Design review of a nanobody against an Acidobacteriota restriction endonuclease domain-containing protein

The surface covered by this nanobody ran from a helix near the target's N-terminus across several strands and their adjoining loops, mixing hydrophobic side chains with arginines and glutamates. The target was a restriction endonuclease domain-containing protein from Acidobacteriota, possibly a single domain of it. All structures and binding effects described here were inferred by computation, and none was observed in an experiment.

Target sequence: MKKFEEVLALYRRHGWQLARVLMSEESRGGLPQSVGVGADLFGDVPVNESVVDAMWFRREAQEGREAWELRLVGDPPFALLEVFEPDEAEEDREDVRREMEARLRERAAPPA

Starting nanobody: QVQLQESGGGLVQAGGSLRLSCAASGNISSIREIGWYRQAPGKEREFVAAIYNNGVTFYADSVKGRFTISRDNAKNTVYLQMNSLKPEDTAVYYCASLPTDYWGQGTQVTVSS

The two are predicted to dock like this:
């Protein structure tokens, strides 16, 4: 949980907005009791179960373009980025984001 | 570790131009983004522009069409070309990196009327 807070503060300092959280079962099991309904580090941001700990950030830019960055919560720091144009369909954007999550999982997996 | 060093700041008259440089050294393979930020006295730091490994650029609305960010990979340097400068652009300009969080020490830009 402390790592999530550190990454959140870091990205907010760079002007990124938290969009989604991916949280492992291990990290969910470590949540303090005070992090419950109504007291939420992440506000209304969706928290989904995953095999990796990661955070999605977004930042809007000129002409309706939107950047999304998937940041691994851990060491060493690692992130993947994609930029969406305003005319891209949400279904296509979501397919790209799913692909990025798969790439992050492969990066985080132990060597076979 | 990464070091970022800004240069190119100075005094310029309104309507003029400056080019800022952000030289990166150290383990720069861990950087996916270099961004420019600025802070005027008594104001919050604000985003100016960013460039990513893949060459994609982002700009704040306040600088759109006037500023251009670019990268010279051979020199590991990111540039901010600032044209049509206004007194409102007066600030300390910083470059910073992600996902590994490093910041330069800043360079002063002063635009006189």
């Amino acid at each position: 949980m402390k790592k999530f807070e550190e990454v959140l503060a870091l990205y907010r300092r760079h002007g990124w907005q938290l969009a989604r959280v991916l949280m492992s079962e291990e990290s969910r099991g470590g949540l303090p009791q005070s992090v419950g309904v109504g007291a939420d580090l992440f506000g209304d941001v969706p928290v989904n179960e995953s095999v990796v700990d990661a955070m999605w950030f977004r930042r809007e830019a000129q002409e309706g373009r939107e950047a999304w960055e998937l940041r691994l919560v851990g060491d060493p720091p690692f992130a993947l980025l994609e930029v969406f144009e305003p005319d891209e369909a949400e279904e296509d954007r979501e397919d790209v984001r799913r692909e990025m999550e798969a790439r992050l999982r492969e990066r985080a997996a132990p060597p076979a | 570790q990464v070091q970022l060093q800004e240069s190119g700041g100075g005094l310029v008259q309104a309507g003029g131009s400056l080019r800022l440089s952000c030289a990166a050294s150290g383990n720069i393979s861990s950087i996916r983004e270099i961004g420019w930020y600025r802070q005027a006295p008594g104001k919050e730091r604000e985003f100016v522009a960013a460039i990513y490994n893949n060459g994609v650029t982002f700009y704040a609305d306040s600088v759109k069409g006037r500023f251009t960010i670019s990268r010279d990979n051979a020199k590991n340097t990111v540039y901010l070309q600032m044209n049509s400068l206004k007194p409102e652009d007066t600030a300390v300009y910083y470059c910073a990196s992600l996902p590994t969080d490093y910041w330069g020490q800043g360079t002063q830009v002063t635009v006189s009327s």

Residues are numbered sequentially along each chain, without an antibody numbering scheme. In the starting model, the binder's CDR3 reached both the target helix, at Leu10, Tyr11, Arg13 and His14, and a neighbouring patch formed by Arg71, Pro77, Phe78 and Ala79. CDR1 and CDR2 lay over the strands, where the target presented Arg59, Glu69, Leu81 and Val83, and framework residues added contacts around the edges. Each trial was made on the best design so far, called the parent, and compared with it.

Trial 1. Changing Pro99 to Leu in CDR3 was predicted to be tolerated, with no real gain or loss. Leucine kept the backbone hydrogen bond to the target's Arg71 and the packing against Arg71, Pro77 and Phe78, but no longer touched Ala79. Elsewhere, the binder's Glu33 and Tyr52 lost their bonds to target Arg59, while Glu33 moved away from the like-charged target Glu69 and binder Arg32 formed a salt bridge with it. These changes may have offset one another. The starting design remained the parent.

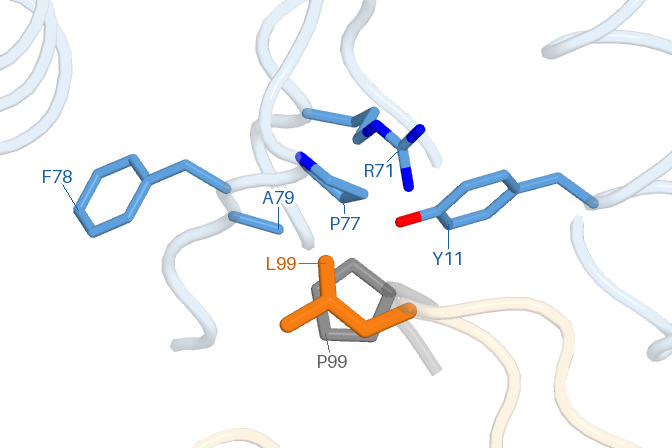
Pro99 to Leu beside target Arg71, Pro77 and Phe78, with the old side chain in gray, the new one in orange and target residues in blue. Here and below, any dashes link polar atoms that lie close in one sampled model; the text counts only contacts that most of the models share.

Trial 2. With Leu98 to Gly in CDR3, predicted binding was far weaker. The leucine had rested against Leu10, Tyr11 and His14 on the target helix, and without it the binder could not be placed reliably. Glycine has no side chain and makes a loop more flexible, so it probably removed a hydrophobic anchor and loosened CDR3 at once. Leu98 was kept.

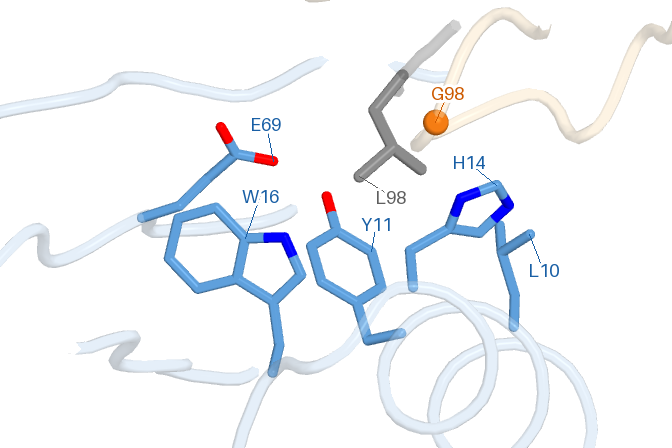
Leu98 to Gly, with target Leu10, Tyr11, His14 and Trp16.

Trial 3. The pair Arg32 to Leu in CDR1 and Ser97 to Asn in CDR3 came out ahead in the prediction. Arg32 had made a hydrogen bond to the backbone of target Ala79, whereas leucine packed against Ala79 and Glu69. Position 97 only grazed target His14, before and after. A compact nonpolar side chain may have suited the strand surface better than a long charged one, although the two replacements were not tested separately. Both were carried into the new parent.

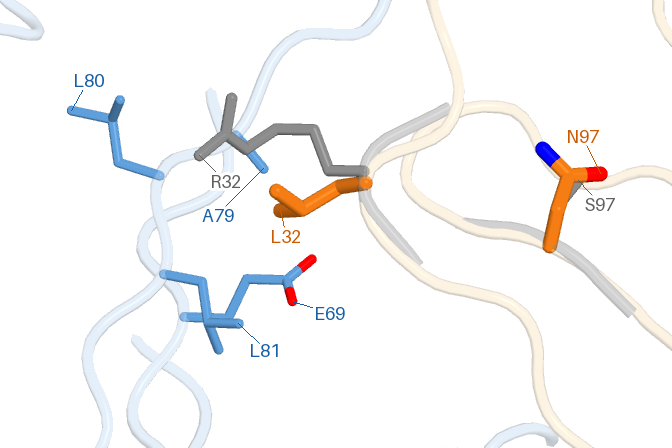
Arg32 to Leu and Ser97 to Asn, with target Glu69, Ala79, Leu80 and Leu81.

Trial 4. The modelled interaction got stronger with Asp101 to Ser in CDR3. Serine gave up the salt bridge to target Arg13 but kept the packing on Leu10 and the hydrogen bond to His14. Around it, the binder's Leu98 exchanged its contact with target Leu10 for one with Trp16, Trp103 came against Arg13, and Asp61 gained a hydrogen bond to the backbone of Gln62. A small neutral hydroxyl group may have been easier to accommodate beside the helix than a carboxylate, which is costly to strip of water. This variant became the parent.

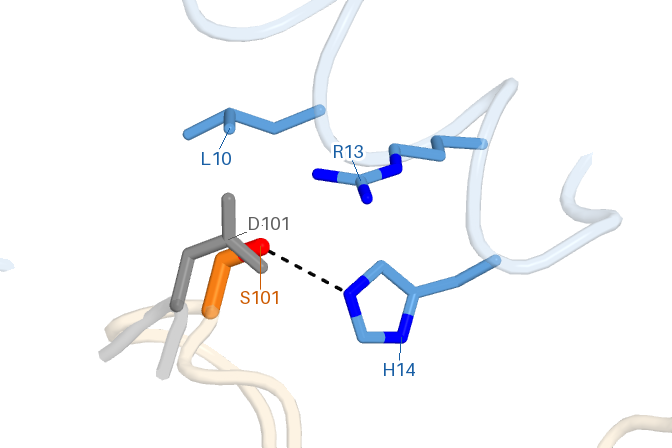
Asp101 to Ser beside target Leu10, Arg13 and His14.

Trial 5. Combining Val56 to Ile in CDR2 with Pro99 to Arg was predicted to be severely damaging. Position 56 moved from target Val83 to Leu81. Arg99 kept the backbone hydrogen bond to target Arg71 and added a bond to the Ala79 backbone, but lost the packing on Arg71 and Phe78. The binder shifted, breaking its Glu33 salt bridge to Arg59, its Leu32 contact with Ala79 and its Tyr52 contact with Val83. A positive charge near target Arg71 may have contributed, but the isoleucine could also have been responsible. Neither was retained.

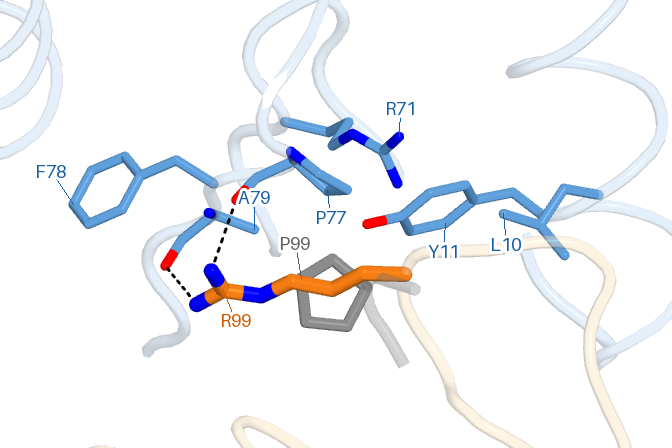
Pro99 to Arg among target Arg71, Pro77, Phe78 and Ala79.

Trial 6. A variant with Phe58 to Trp in CDR2 and Ser101 to Arg fell far behind in the prediction. In the parent, Phe58 lay across target Arg59 to Ala61, Arg65 to Ala67, and Val83, while Ser101 bonded to His14. No dependable model of the new complex emerged. Tryptophan may have been too large for that close fit, and arginine would have brought bulk and like charge near target Arg13. The parent stood.

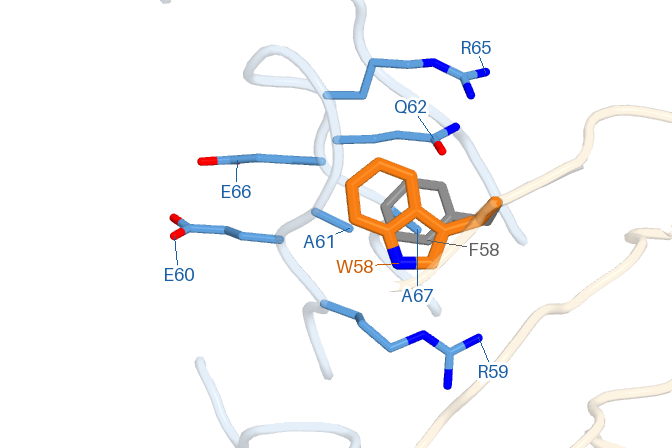
Phe58 to Trp, superimposed on the parent's pose, with target Arg59, Ala61, Arg65 and Ala67.

Trial 7. Tyr52 to Leu in CDR2, together with Thr100 to Met in CDR3, was far inferior by the score. Leucine still touched target Leu81 but lost Val83 and, lacking a hydroxyl, the hydrogen bond to Arg59. Methionine packed on target Pro77 as threonine had. The binder's Leu98 regained Leu10, but its Thr57 lost a backbone hydrogen bond to Arg65 and its Phe58 lost Arg65 and Glu66. The losses clustered in CDR2, which pointed toward position 52 without proving it. Both replacements were dropped.

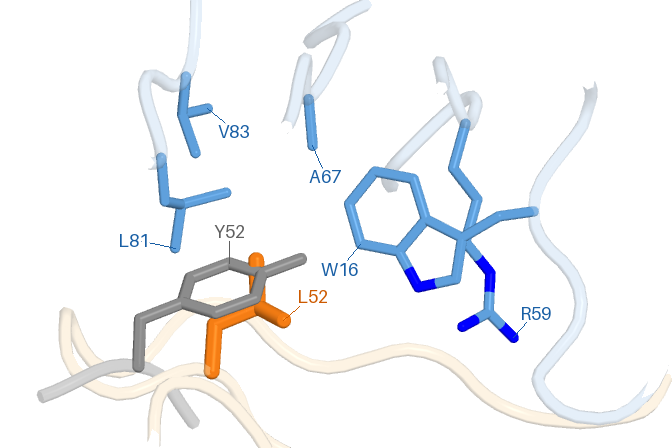
Tyr52 to Leu, with target Arg59, Leu81 and Val83.

Trial 8. Predicted binding weakened greatly with Leu98 to Phe and Ser101 to Ala. The parent's Leu98 sat among target Tyr11, His14 and Trp16, and the variant's position on the target was uncertain. A rigid ring may not have fitted where the branched leucine did, and alanine could not supply serine's side-chain hydrogen bond to His14. The parent was unchanged.

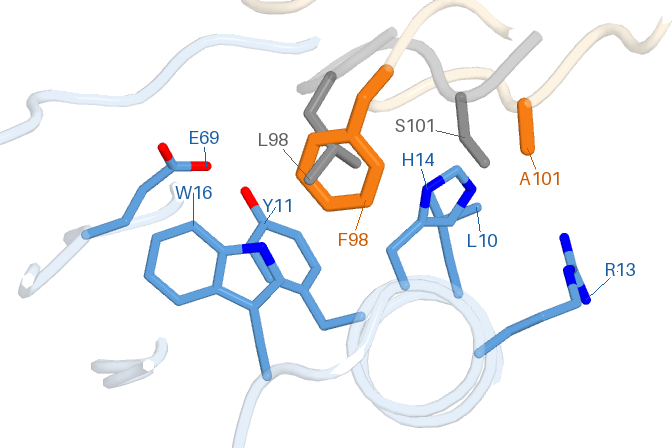
Leu98 to Phe and Ser101 to Ala, with target Leu10, Tyr11, His14 and Trp16.

Trial 9. Leu32 to Trp with Leu98 to Asn came out far behind in the prediction. The two leucines had covered separate target patches, Glu69, Ala79 and Leu81 for the first and Tyr11, His14 and Trp16 for the second. The variant had no convincing docked arrangement. Tryptophan might have crowded the strands, while asparagine put a polar amide where a hydrophobic group had been. Both leucines stayed.

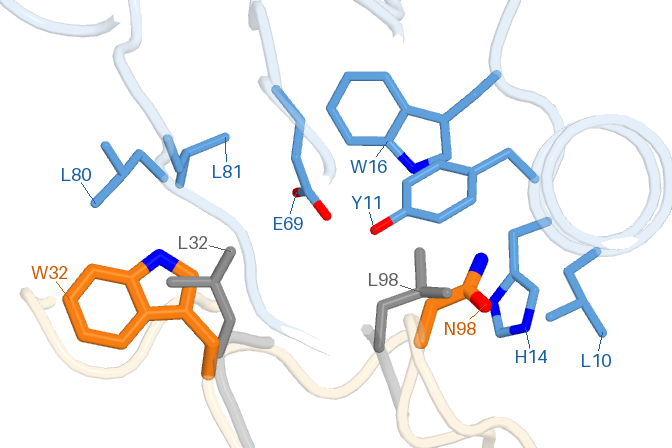
Leu32 to Trp and Leu98 to Asn, overlaid on the parent's pose, with target Tyr11, Trp16, Glu69 and Leu81.

Trial 10. The modelled interaction became much weaker with Glu33 to Tyr in CDR1 and Tyr52 to Glu. Both original residues had bonded to target Arg59, with Glu33 also hydrogen bonding to Trp16 and Tyr52 packing on Leu81 and Val83. The swap preserved the net charge, yet left the binding geometry unresolved. Placement therefore seemed to matter, since the acid would now face hydrophobic side chains and the ring would occupy a polar site. The swap was discarded.

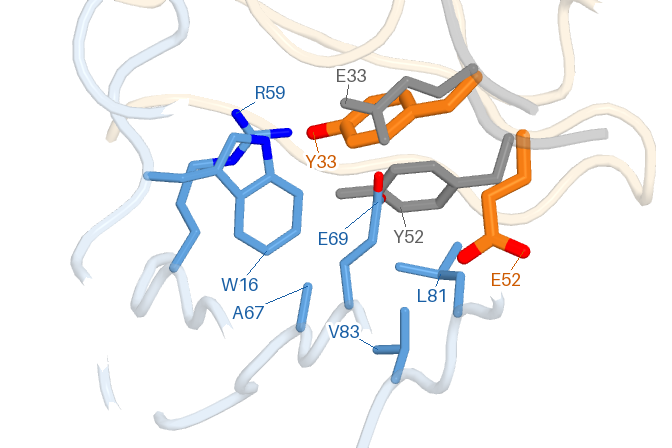
Glu33 to Tyr and Tyr52 to Glu, laid onto the parent's pose, with target Trp16, Arg59, Leu81 and Val83.

Trial 11. On its own, Ala50 to Pro in CDR2 was predicted to be highly damaging. Alanine had only brushed target Arg59, so lost contacts did not explain why the complex could no longer be modelled with confidence. Proline lacks a backbone amide hydrogen and restricts the chain, and it may have distorted the binder strand leading to Tyr52. Ala50 was retained.

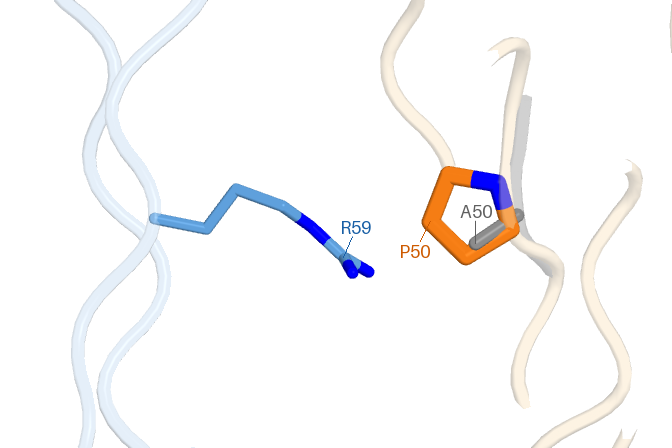
Ala50 to Pro, set onto the parent's pose, beside target Arg59.

Trial 12. The single replacement Leu98 to Ser made predicted binding much weaker. No trustworthy placement was found once leucine's contacts with target Tyr11, His14 and Trp16 were disturbed. Serine is less flexible than glycine yet had a similar outcome, suggesting that the missing hydrophobic side chain mattered in both cases. The parent was kept.

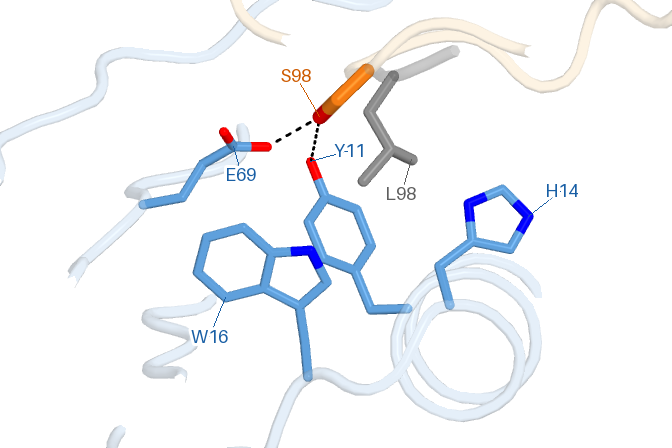
Leu98 to Ser among target Tyr11, His14 and Trp16.

Trial 13. Tyr52 to Leu paired with Pro99 to Leu was markedly inferior by the score. The parent's tyrosine had linked target Arg59, Leu81 and Val83, and its proline had covered the patch around Arg71, but the variant's contacts could not be assigned reliably. Leu99 had been tolerated in trial 1, whereas Leu52 had also featured in the large loss of trial 7. That made the missing tyrosine the likelier cause, although trial 1 had used a different parent. Neither went forward.

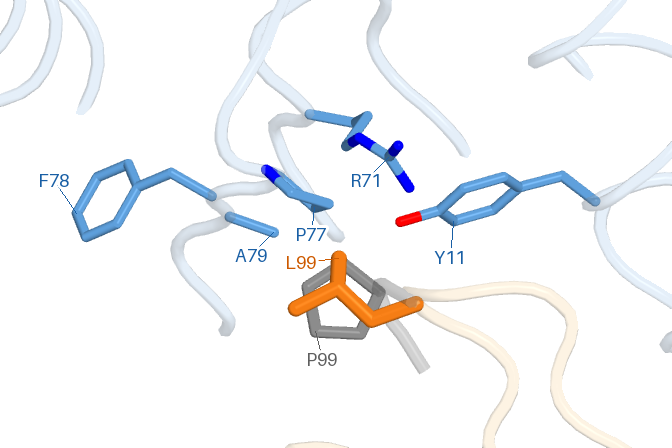
Pro99 to Leu, with target Tyr11, Arg71, Pro77, Phe78 and Ala79.

Trial 14. Leu32 to Tyr and Glu33 to Tyr together greatly weakened the modelled interaction. Leu32 had packed on target Glu69, Ala79 and Leu81, and Glu33 had bonded to Trp16 and Arg59. With two adjacent rings in CDR1, the docking was too uncertain to interpret. Removing the acid would have relieved any repulsion from target Glu69, but the forfeited salt bridge or the extra bulk may have cost more. The parent's CDR1 was retained.

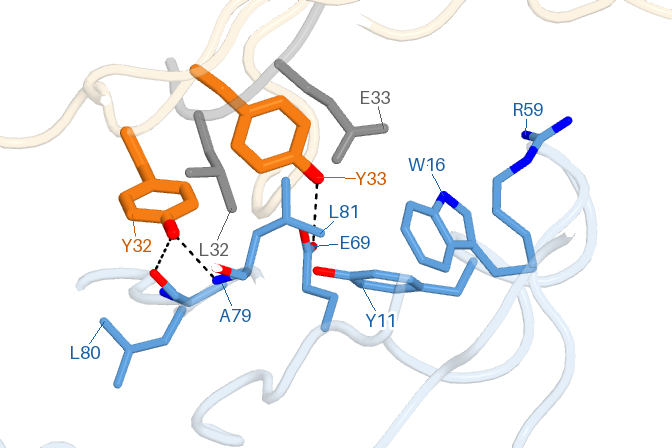
Leu32 to Tyr and Glu33 to Tyr, with target Trp16, Arg59, Glu69 and Leu81.

Trial 15. The prediction put Pro99 to Leu with Thr100 to Tyr far behind the parent. Leu99 still packed on target Arg71, Pro77 and Phe78, but lost Ala79 and, unlike in trial 1, the backbone hydrogen bond to Arg71. Tyr100 touched only Pro77, as threonine had. Binder Tyr52 gained a hydrogen bond to Glu69 and Leu98 reached Leu10, but Tyr52 left Val83, and Glu33 parted from both Arg59 and Glu69. Two larger neighbours may have displaced the CDR3 backbone. The pair was set aside.

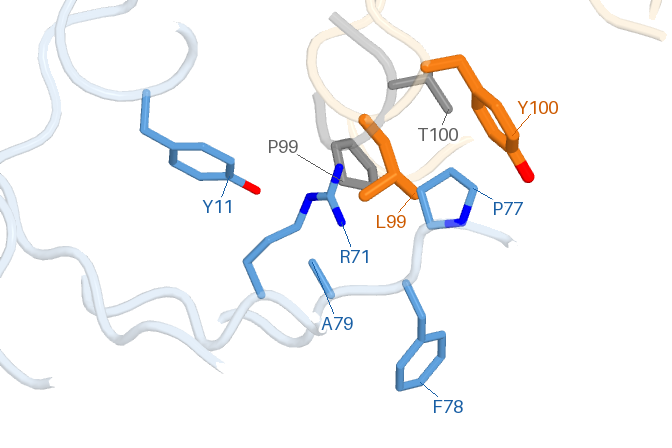
Pro99 to Leu and Thr100 to Tyr, with target Arg71, Pro77, Phe78 and Ala79.

Trial 16. Phe58 to Tyr and Leu98 to Tyr were predicted to be very damaging in combination. They altered the binder's broad contact around target Ala61 and Ala67 and its contact with Tyr11, His14 and Trp16, and no well-defined complex resulted. The added hydroxyl at 58 may have lacked room or a partner, while the ring at 98 may have fitted poorly, as suspected in trial 8. The parent stayed in place.

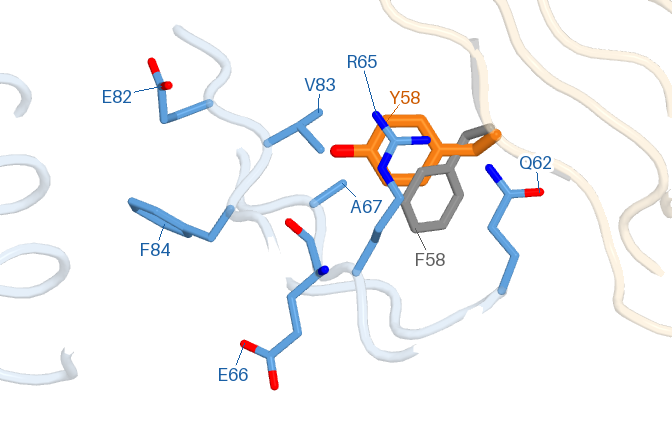
Phe58 to Tyr, superimposed on the parent's pose, with target Arg65, Glu66, Ala67 and Val83.

Trial 17. With Phe58 to His and Pro99 to Gln, predicted binding dropped steeply. The model gave no firm position for the binder. Histidine offered a smaller, more polar ring to the target strands, and glutamine would have brought polarity and flexibility to the patch at target Pro77 and Phe78. Either could have accounted for the result, and neither was adopted.

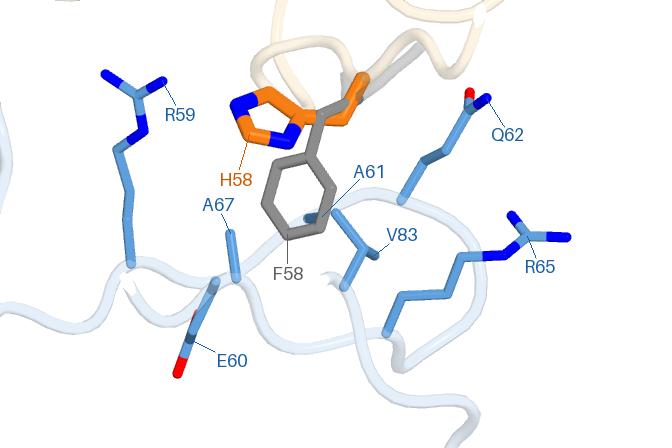
Phe58 to His, with target Arg59, Ala61, Arg65, Ala67 and Val83.

The best design overall was the one from trial 4, carrying Arg32 to Leu, Ser97 to Asn and Asp101 to Ser. It was far superior to the starting nanobody by the score, and its interface was predicted with confidence.

Final nanobody: QVQLQESGGGLVQAGGSLRLSCAASGNISSILEIGWYRQAPGKEREFVAAIYNNGVTFYADSVKGRFTISRDNAKNTVYLQMNSLKPEDTAVYYCANLPTSYWGQGTQVTVSS

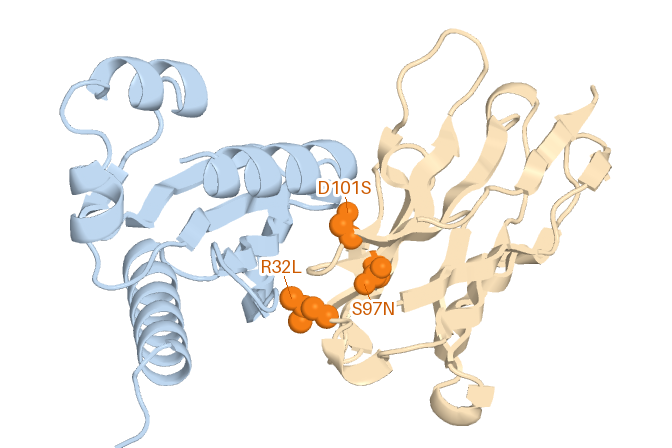
The whole final complex, with the target in pale blue, the binder in pale orange and the side chains that differ from the start as orange spheres.

At the target helix, the predictions favored leucine at binder position 98, set against Tyr11, His14 and Trp16. Glycine and serine each did far worse there alone, as did phenylalanine, asparagine and tyrosine within pairs. Position 101 was better served by a small neutral hydrogen-bonding residue than by an acid, even with target Arg13 nearby. The binder's framework Tyr37, Arg45 and Trp103 completed this contact but were never varied.

On the strands, the favored arrangement had leucine at binder position 32 over target Ala79 and Leu81, an acid at 33 facing Arg59, tyrosine at 52 linking Arg59 to Leu81 and Val83, and phenylalanine at 58 spread across the surface around Ala61 and Ala67. Proline at 99 covered target Arg71 and Pro77 to Ala79, and leucine matched it only as a lone replacement in the starting design. These preferences rested largely on paired replacements and were less certain individually. Overall, the predictions favored closely fitting hydrophobic side chains, with the bonds to target His14, Arg59 and Arg71 preserved. They argued against proline at binder position 50 and, more tentatively, against bulky rings at 32, 33 or 100 and arginine at 99 or 101.